# Fitting a helical minibinder to a PqqD family protein

How do you hold on to a row of β-strands that offers both grease and charge? On our target, a bacterial PqqD family protein, valines, a leucine and a methionine lie beside arginine and glutamate. A binder has to cover the first group without stranding the second away from water.

Here is the target: MENKRNPMRKQDLVWREVDGEVVILTSDNKLMHVLNDVGSRIWTLLDGEHDLAAIAAIISTEYGEAEDTIKKDLVEHLEKLRQLNLLEE

And here is our 70-residue starting binder: SEEDLEEFFVKNFAKLFGVPEEEAKKLIEEVAEEYGDIFDPDKIDEEYIPEFMEVMYKNLKRIIRKRRAQ

A model of the two together, with the target as the first chain:
Amino acid sequence: MENKRNPMRKQDLVWREVDGEVVILTSDNKLMHVLNDVGSRIWTLLDGEHDLAAIAAIISTEYGEAEDTIKKDLVEHLEKLRQLNLLEE
Amino acid sequence: SEEDLEEFFVKNFAKLFGVPEEEAKKLIEEVAEEYGDIFDPDKIDEEYIPEFMEVMYKNLKRIIRKRRAQ
């Protein structure tokens, strides 16, 4: 159920990747967010082309963490991004 | 407004790097002056917000890290 849609970052956001960190500016509140290394990699994968399992597999391979652990953290991370209004619905 | 944008960046960069707003403002002005052939140091153009954000984040990070390493 929770893997039904490929998560996708909002298309109207201003963001840049700077030395491996993603900096995001929201247009409505003019808030600035900076994501850590792993969060930035996840952000680049939120393109509507990867489901939750695919993202978890890629992160697991790249960071050497267990896929089940990544999937749990990913669900929590995506929920935070949704609460910040950074994902398409 | 241009003043609102400057205040926005000063507050956000101060919070982000854990420095006083006065220090963040000073650093932003110094970097903006250094990049004066790209940016007008007296105002922030909405058209160049993404480039301004990128340049400021990169340079402020470098300057602050250097100061803390000493």
């Amino acid at each position: 159920m929770e893997n039904k849609r490929n998560p996708m970052r909002k298309q109207d956001l201003v963001w840049r990747e700077v030395d491996g960190e993603v900096v995001i500016l929201t247009s409505d509140n003019k808030l600035m967010h900076v994501l850590n290394d792993v969060g930035s990699r996840i952000w680049t994968l939120l393109d509507g082309e990867h489901d939750l399992a695919a993202i978890a597999a890629i992160i697991s391979t790249e960071y050497g963490e267990a896929e089940d652990t990544i999937k749990k953290d990913l669900v929590e991370h995506l929920e935070k991004l949704r609460q910040l209004n950074l994902l398409e619905e | 407004s241009e003043e609102d944008l400057e205040e926005f960046f000063v507050k956000n960069f101060a919070k982000l790097f854990g420095v006083p707003e006065e220090e963040a403002k000073k650093l932003i002005e110094e970097v903006a002056e250094e990049y004066g052939d790209i940016f007008d140091p007296d105002k922030i153009d909405e058209e160049y917000i993404p480039e301004f954000m990128e340049v400021m984040y990169k340079n402020l990070k470098r300057i602050i890290r250097k100061r803390r390493a000493q």

Its first and third helices face the site. Every edit is made on the binder, and each step is compared with the best design so far, the template. Nothing here is measured: all structures are computed, and predictions decide every outcome.

## 1. Tyr57→Ile

We begin in helix 3, where Tyr57 lies against the target's Val18, Val23 and Val34 and hydrogen-bonds to its Glu21.

The modelled interface deteriorates sharply, and the binder can no longer be placed with confidence. Isoleucine is hydrophobic too, but it probably cannot span three valines, and it has no hydroxyl to offer the glutamate.

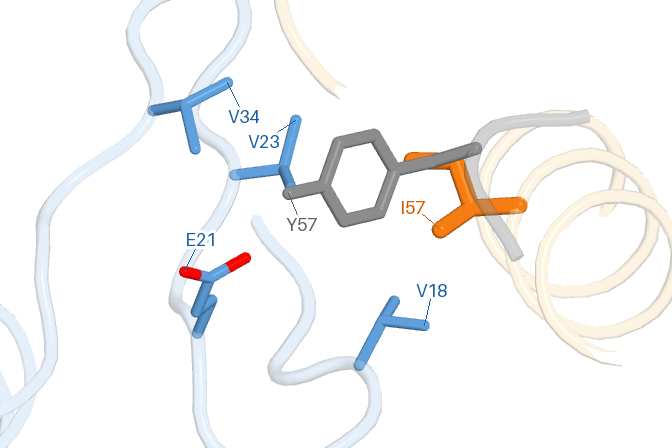
Tyr57→Ile beside target Val18, Glu21, Val23 and Val34, with the old side chain gray, the new one orange and the target's residues blue. These views use one predicted model apiece and draw its polar contacts as dashes; some don't hold up in repeat predictions, and the text doesn't count them.

## 2. Phe9→Tyr

Now to helix 1, where Phe9 rests on the target's Met32. The edit adds just a hydroxyl.

The predicted effect is negative. Tyr9 still meets Met32, and binder Met53 picks up target Leu25, but binder Glu54 loses its contact and salt bridge with target Arg16. Perhaps accommodating the hydroxyl shifts the helices. We keep phenylalanine.

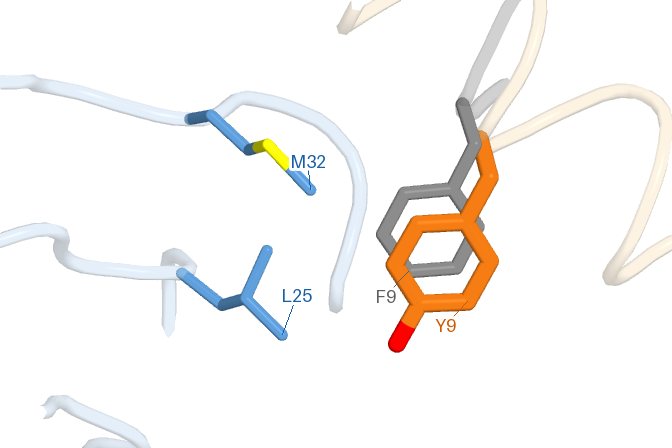
Phe9→Tyr with target Leu25 and Met32.

## 3. Phe8→Ala/Lys61→Met

Phe8, in helix 1, covers the target's Leu25, Lys30 and Leu31. Lys61, in helix 3, forms a salt bridge with its Glu21.

The predicted effect is strongly negative, with no reliable binding arrangement. We have removed a broad hydrophobic surface and a charge pair together, so either or both could be responsible.

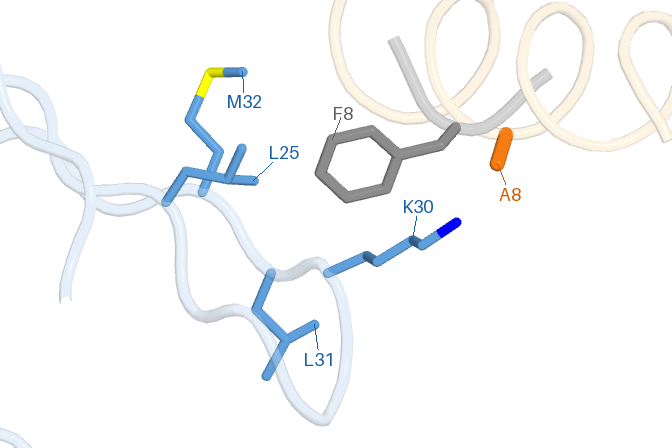
Phe8→Ala, overlaid on the template's pose, with target Leu25, Lys30, Leu31 and Met32.

## 4. Met53→Thr/Tyr57→Phe

Met53 reaches from helix 3 to the target's Trp15, Arg16, Val23 and Met32. One turn along, Tyr57 covers the three valines and bonds to Glu21.

Here the modelled interface deteriorates severely, and the docking becomes uncertain. Threonine lacks methionine's reach, and phenylalanine lacks the hydroxyl. Notice that we cannot tell whether the ring alone would suffice at position 57.

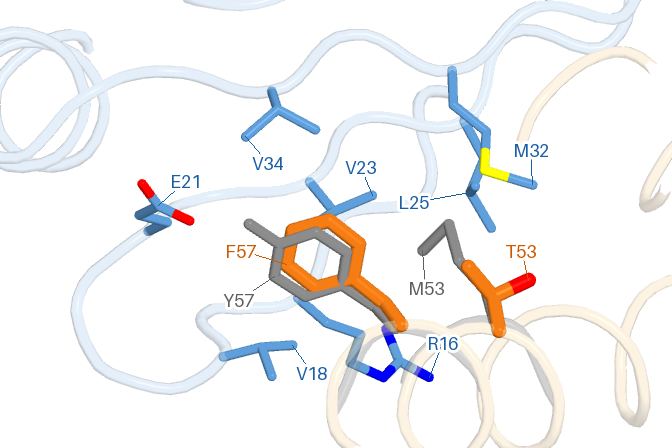
Met53→Thr/Tyr57→Phe among target Arg16, Val18, Glu21, Val23 and Met32.

## 5. Pro50→Trp/Tyr57→Asn

Pro50, early in helix 3, touches the target's Val14 and Arg16. We enlarge it while shrinking Tyr57, the partner of the valines and Glu21.

The result is a large negative predicted effect, without a trustworthy pose. Tryptophan may crowd the strand, but asparagine's poor coverage of the valines could account for the loss by itself.

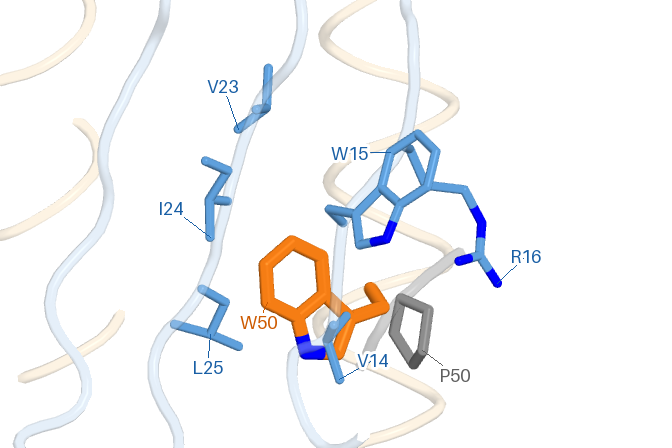
Pro50→Trp, overlaid on the template's pose, near target Val14, Trp15 and Arg16.

## 6. Glu54→Leu

Glu54, in the middle of helix 3, lies along the target's Arg16 and forms a salt bridge with it.

With this single edit, the modelled interface deteriorates badly and no convincing complex emerges. Leucine suits a helix, but it presumably leaves the arginine's charged tip without a polar partner.

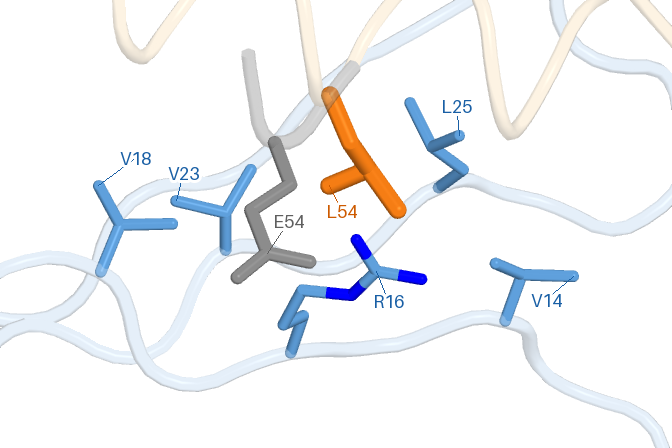
Glu54→Leu near target Val14, Arg16 and Val18.

## 7. Leu16→Ala

Back in helix 1, the binder's Leu16 contacts the target's Met32 and Val34.

Trimming it has a negative predicted effect. Ala16 only grazes those two residues. Binder Phe9 also loses target Met32, while binder Met53 trades target Trp15 for Leu25. Leucine's bulk seems to fill this spot and help keep its neighbours seated.

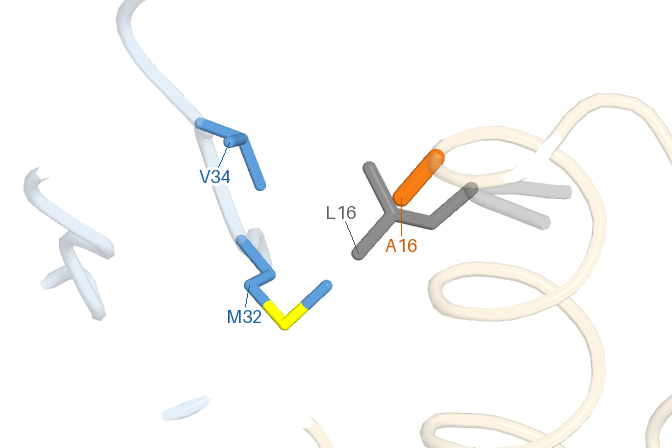
Leu16→Ala facing target Met32 and Val34.

## 8. Leu16→Thr/Lys58→Glu

We change Leu16, over the target's Met32 and Val34, together with Lys58, which leans from helix 3 onto its Val18.

The modelled interface deteriorates greatly, leaving the binder's position unresolved. Threonine offers less hydrophobic surface, and glutamate brings negative charge toward the target's acidic Asp19 and Glu21. Both are plausible causes, and this step cannot separate them.

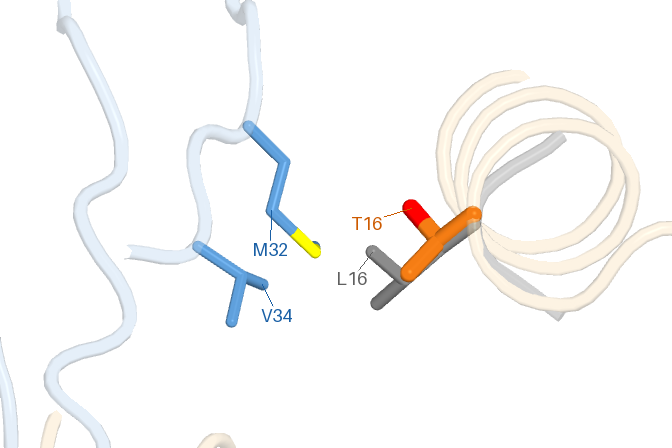
Leu16→Thr, overlaid on the template's pose, with target Met32 and Val34.

## 9. Pro50→Gly

This edit removes the proline ring that meets the target's Val14 and Arg16.

The modelled interface improves, and Gly50 enters the template. Glycine itself hardly contacts either residue, but binder Glu46 now reaches Val14. Losing the rigid ring may let the start of helix 3 settle against the strand.

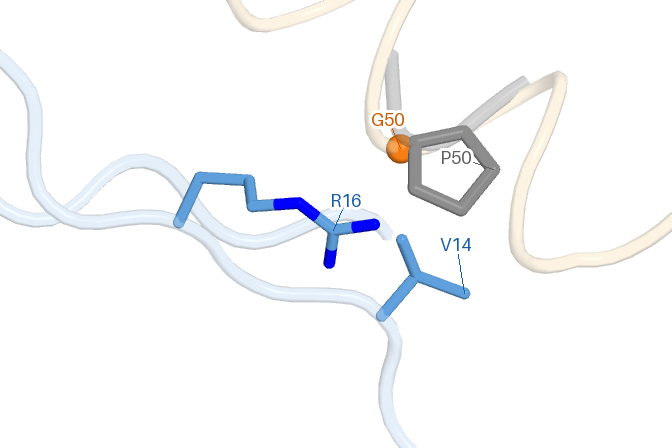
Pro50→Gly beside target Val14 and Arg16.

## 10. Ile49→Ala/Tyr57→Asp

Both positions are in helix 3. Ile49 only brushes the target's Leu25, while Tyr57 still engages the three valines and Glu21.

The predicted effect is heavily negative, and no dependable pose remains. Aspartate would put a charge against hydrophobic side chains and beside another carboxylate. That fits the earlier losses at position 57, though Ala49 may contribute.

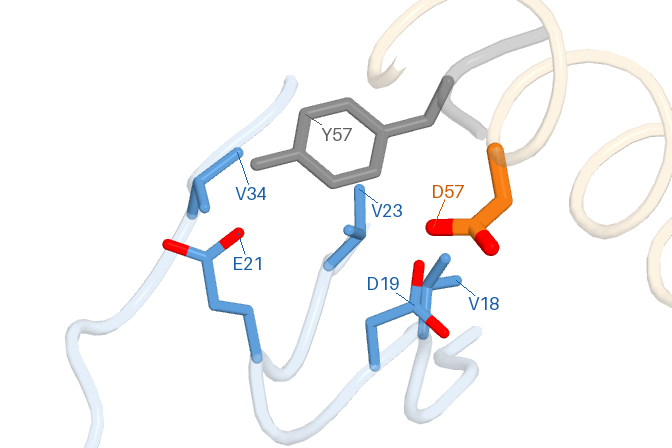
Tyr57→Asp, overlaid on the template's pose, with target Val18, Asp19, Glu21, Val23 and Val34.

## 11. Leu16→Asn/Lys58→Ser

In the current template, Leu16 contacts the target's Val34, and Lys58 its Val18. Both become short and polar.

The modelled interface deteriorates. Asn16 meets Met32 instead of Val34, Ser58 merely skims Val18 and Asp19, and binder Met53 loses target Met32. Thinner coverage of the valines is a likely reason, though we cannot divide it between the edits.

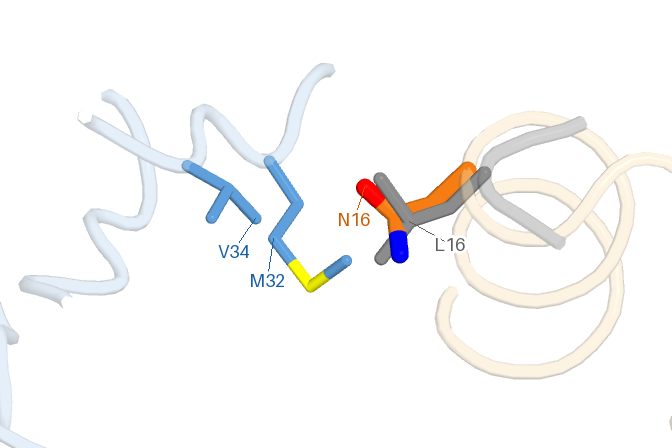
Leu16→Asn with target Met32 and Val34.

## 12. Asp4→Ala

Asp4 sits near the start of helix 1 and has no persistent contact with the target.

The predicted effect is essentially neutral. Alanine makes no lasting contact either, so this charge appears to matter little to the interface. The template keeps Asp4.

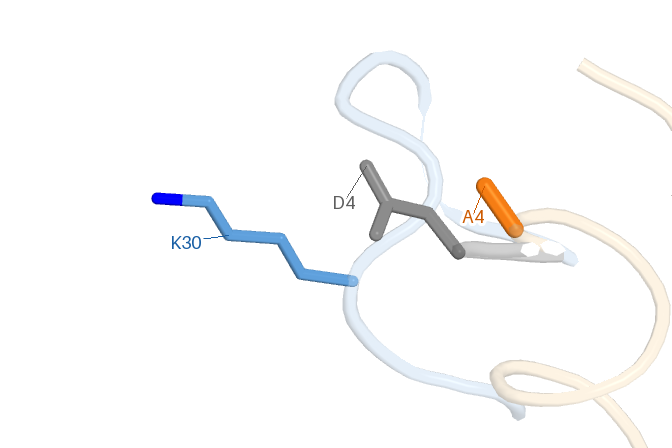
Asp4→Ala with target Lys30.

## 13. Glu54→Trp

Glu54 now touches the target's Val18 as well as Arg16, and it retains the salt bridge. Could an aromatic ring, which can stack on arginine, do that job?

The predicted effect is very negative, and the complex loses any well-defined arrangement. Like leucine, tryptophan has no side-chain oxygen to accept a hydrogen bond, and its size may add crowding.

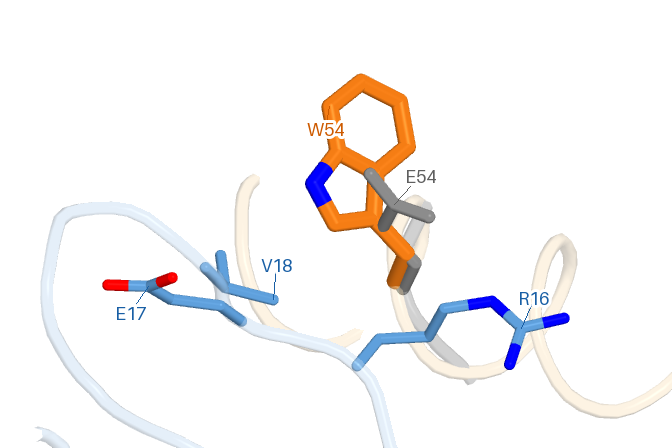
Glu54→Trp beside target Arg16, Glu17 and Val18.

## 14. Phe13→Tyr/Glu46→Val

Phe13, in helix 1, sits against the target's Met32. Glu46, in helix 3, supplies the recently gained contact with its Val14.

Together these edits make the modelled interface deteriorate steeply. Tyr13 keeps Met32, while Val46 scarcely reaches Val14. A poorly accommodated hydroxyl or the shorter side chain might be at fault, but such modest contact changes do not explain so large a loss.

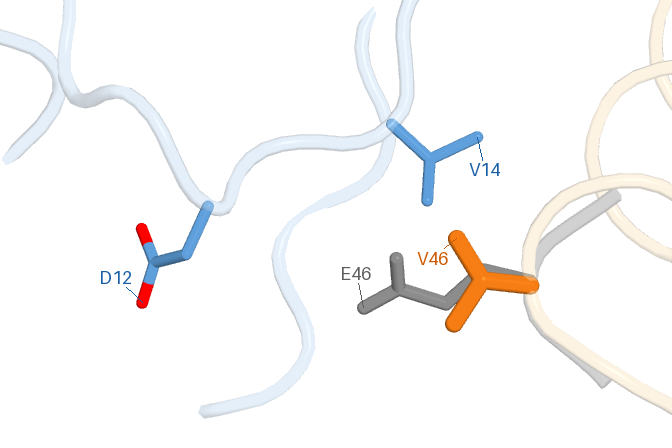
Glu46→Val near target Asp12 and Val14.

## 15. Lys15→Arg/Glu51→Asp

Both edits preserve charge. Lys15, in helix 1, has no stable target contact, and Glu51, in helix 3, only glances off the target's Arg16.

The predicted effect is positive, and we carry both forward. Arg15 hydrogen-bonds to the backbone of target Met32, and Asp51 forms a salt bridge with Arg16. Binder Leu16 regains Met32, and binder Glu47 adds a backbone hydrogen bond to Arg16. The same charges seem better positioned, although neither edit can take the credit alone.

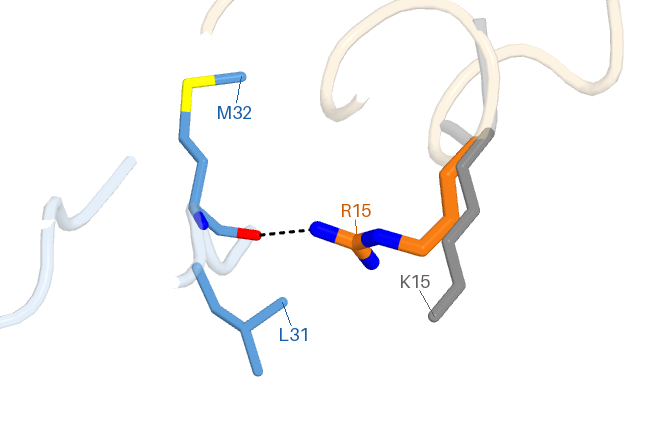
Lys15→Arg with target Leu31 and Met32.

## 16. Phe8→Met/Phe39→Val

Phe8 now lies across the target's Leu25, Asn29, Lys30 and Leu31. Phe39, in a binder loop, makes no regular contact with the target.

The modelled interface improves, so both edits join the template. Met8 keeps only Leu25 and Lys30, and Val39 stays out of contact. A flexible methionine may fit more comfortably, or valine may help the binder's own fold. The contacts leave the gain unexplained.

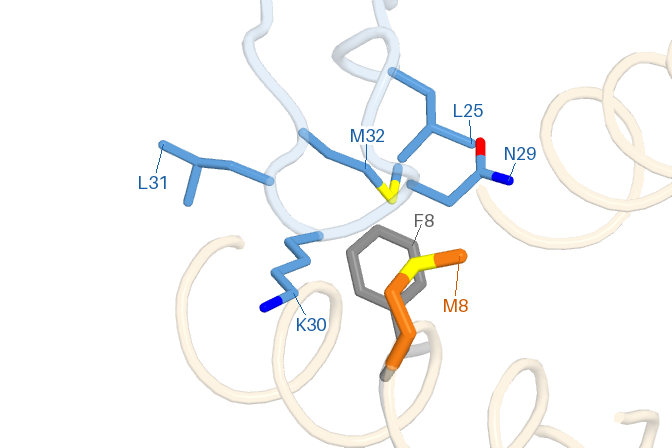
Phe8→Met with target Leu25, Asn29, Lys30 and Leu31.

## 17. Glu54→Gln/Leu60→Val

Glu54 contacts the target's Arg16 and Val18 and pairs its charge with the arginine. Leu60, further along helix 3, has no sustained target contact.

The modelled interface is about unchanged, and the template stays. Gln54 keeps both contacts, exchanging the salt bridge for a hydrogen bond to the backbone of target Glu17. Val60 remains uninvolved. Compare leucine and tryptophan: a slim polar side chain may matter more than charge, at least with binder Asp51 now available to Arg16.

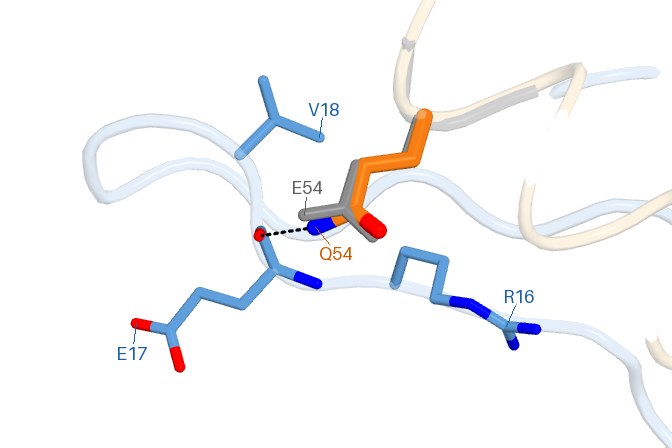
Glu54→Gln beside target Arg16, Glu17 and Val18.

## 18. Asp45→Ser

Asp45 lies in the loop just before helix 3, without a consistent target contact.

The predicted effect is negligible. Serine does not engage the target either, and probably serves equally well in this loop. We retain Asp45.

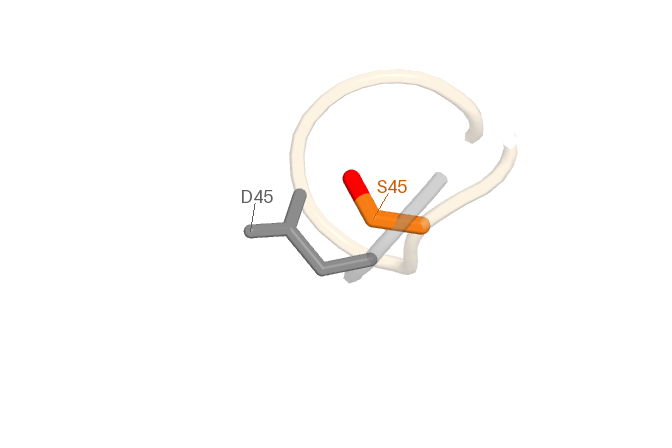
Asp45→Ser, with no target residue close enough to be drawn.

## What this target asks of a binder

The best design comes from step 16 and carries Phe8→Met/Lys15→Arg/Phe39→Val/Pro50→Gly/Glu51→Asp. Its modelled interface is confidently predicted and greatly improved over the start.

Here is its sequence: SEEDLEEMFVKNFARLFGVPEEEAKKLIEEVAEEYGDIVDPDKIDEEYIGDFMEVMYKNLKRIIRKRRAQ

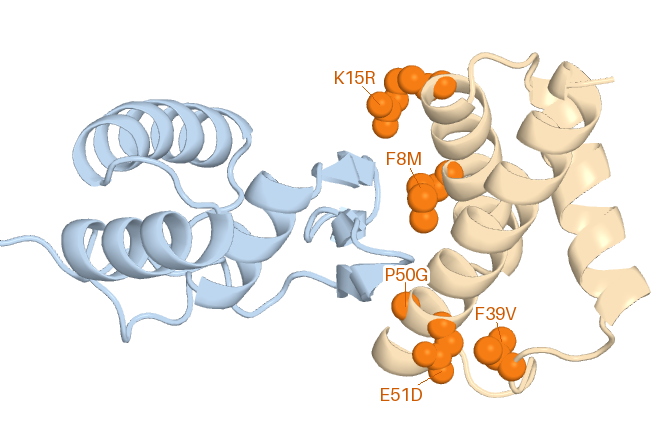
The final complex, with the target pale blue, the binder pale orange and side chains that differ from the start shown as orange spheres.

On helix 1, the predictions favor hydrophobic cover for the target's Met32 and Val34, supplied by Phe9, Phe13 and Leu16. Methionine at position 8 serves against target Leu25 and Lys30. Binder Asn12, never edited, and Arg15 hydrogen-bond to the target's exposed backbone at Met32.

On helix 3, they favor Tyr57, with its ring over the valines and its hydroxyl toward target Glu21. Around the target's Arg16, they favor glycine over proline at position 50, a slim polar residue at 54, and Asp51, introduced together with Arg15. Binder Glu46, Met53, Lys58 and Lys61 complete this face, though none was tested alone.

So what should we avoid? The predictions discourage giving up the tyrosine at 57, shortening Leu16, adding a hydroxyl to Phe9, and putting a bulky hydrophobic residue at 54. They favor a binder that covers the target's hydrophobic patch while offering polar partners to the arginine and glutamate beside it.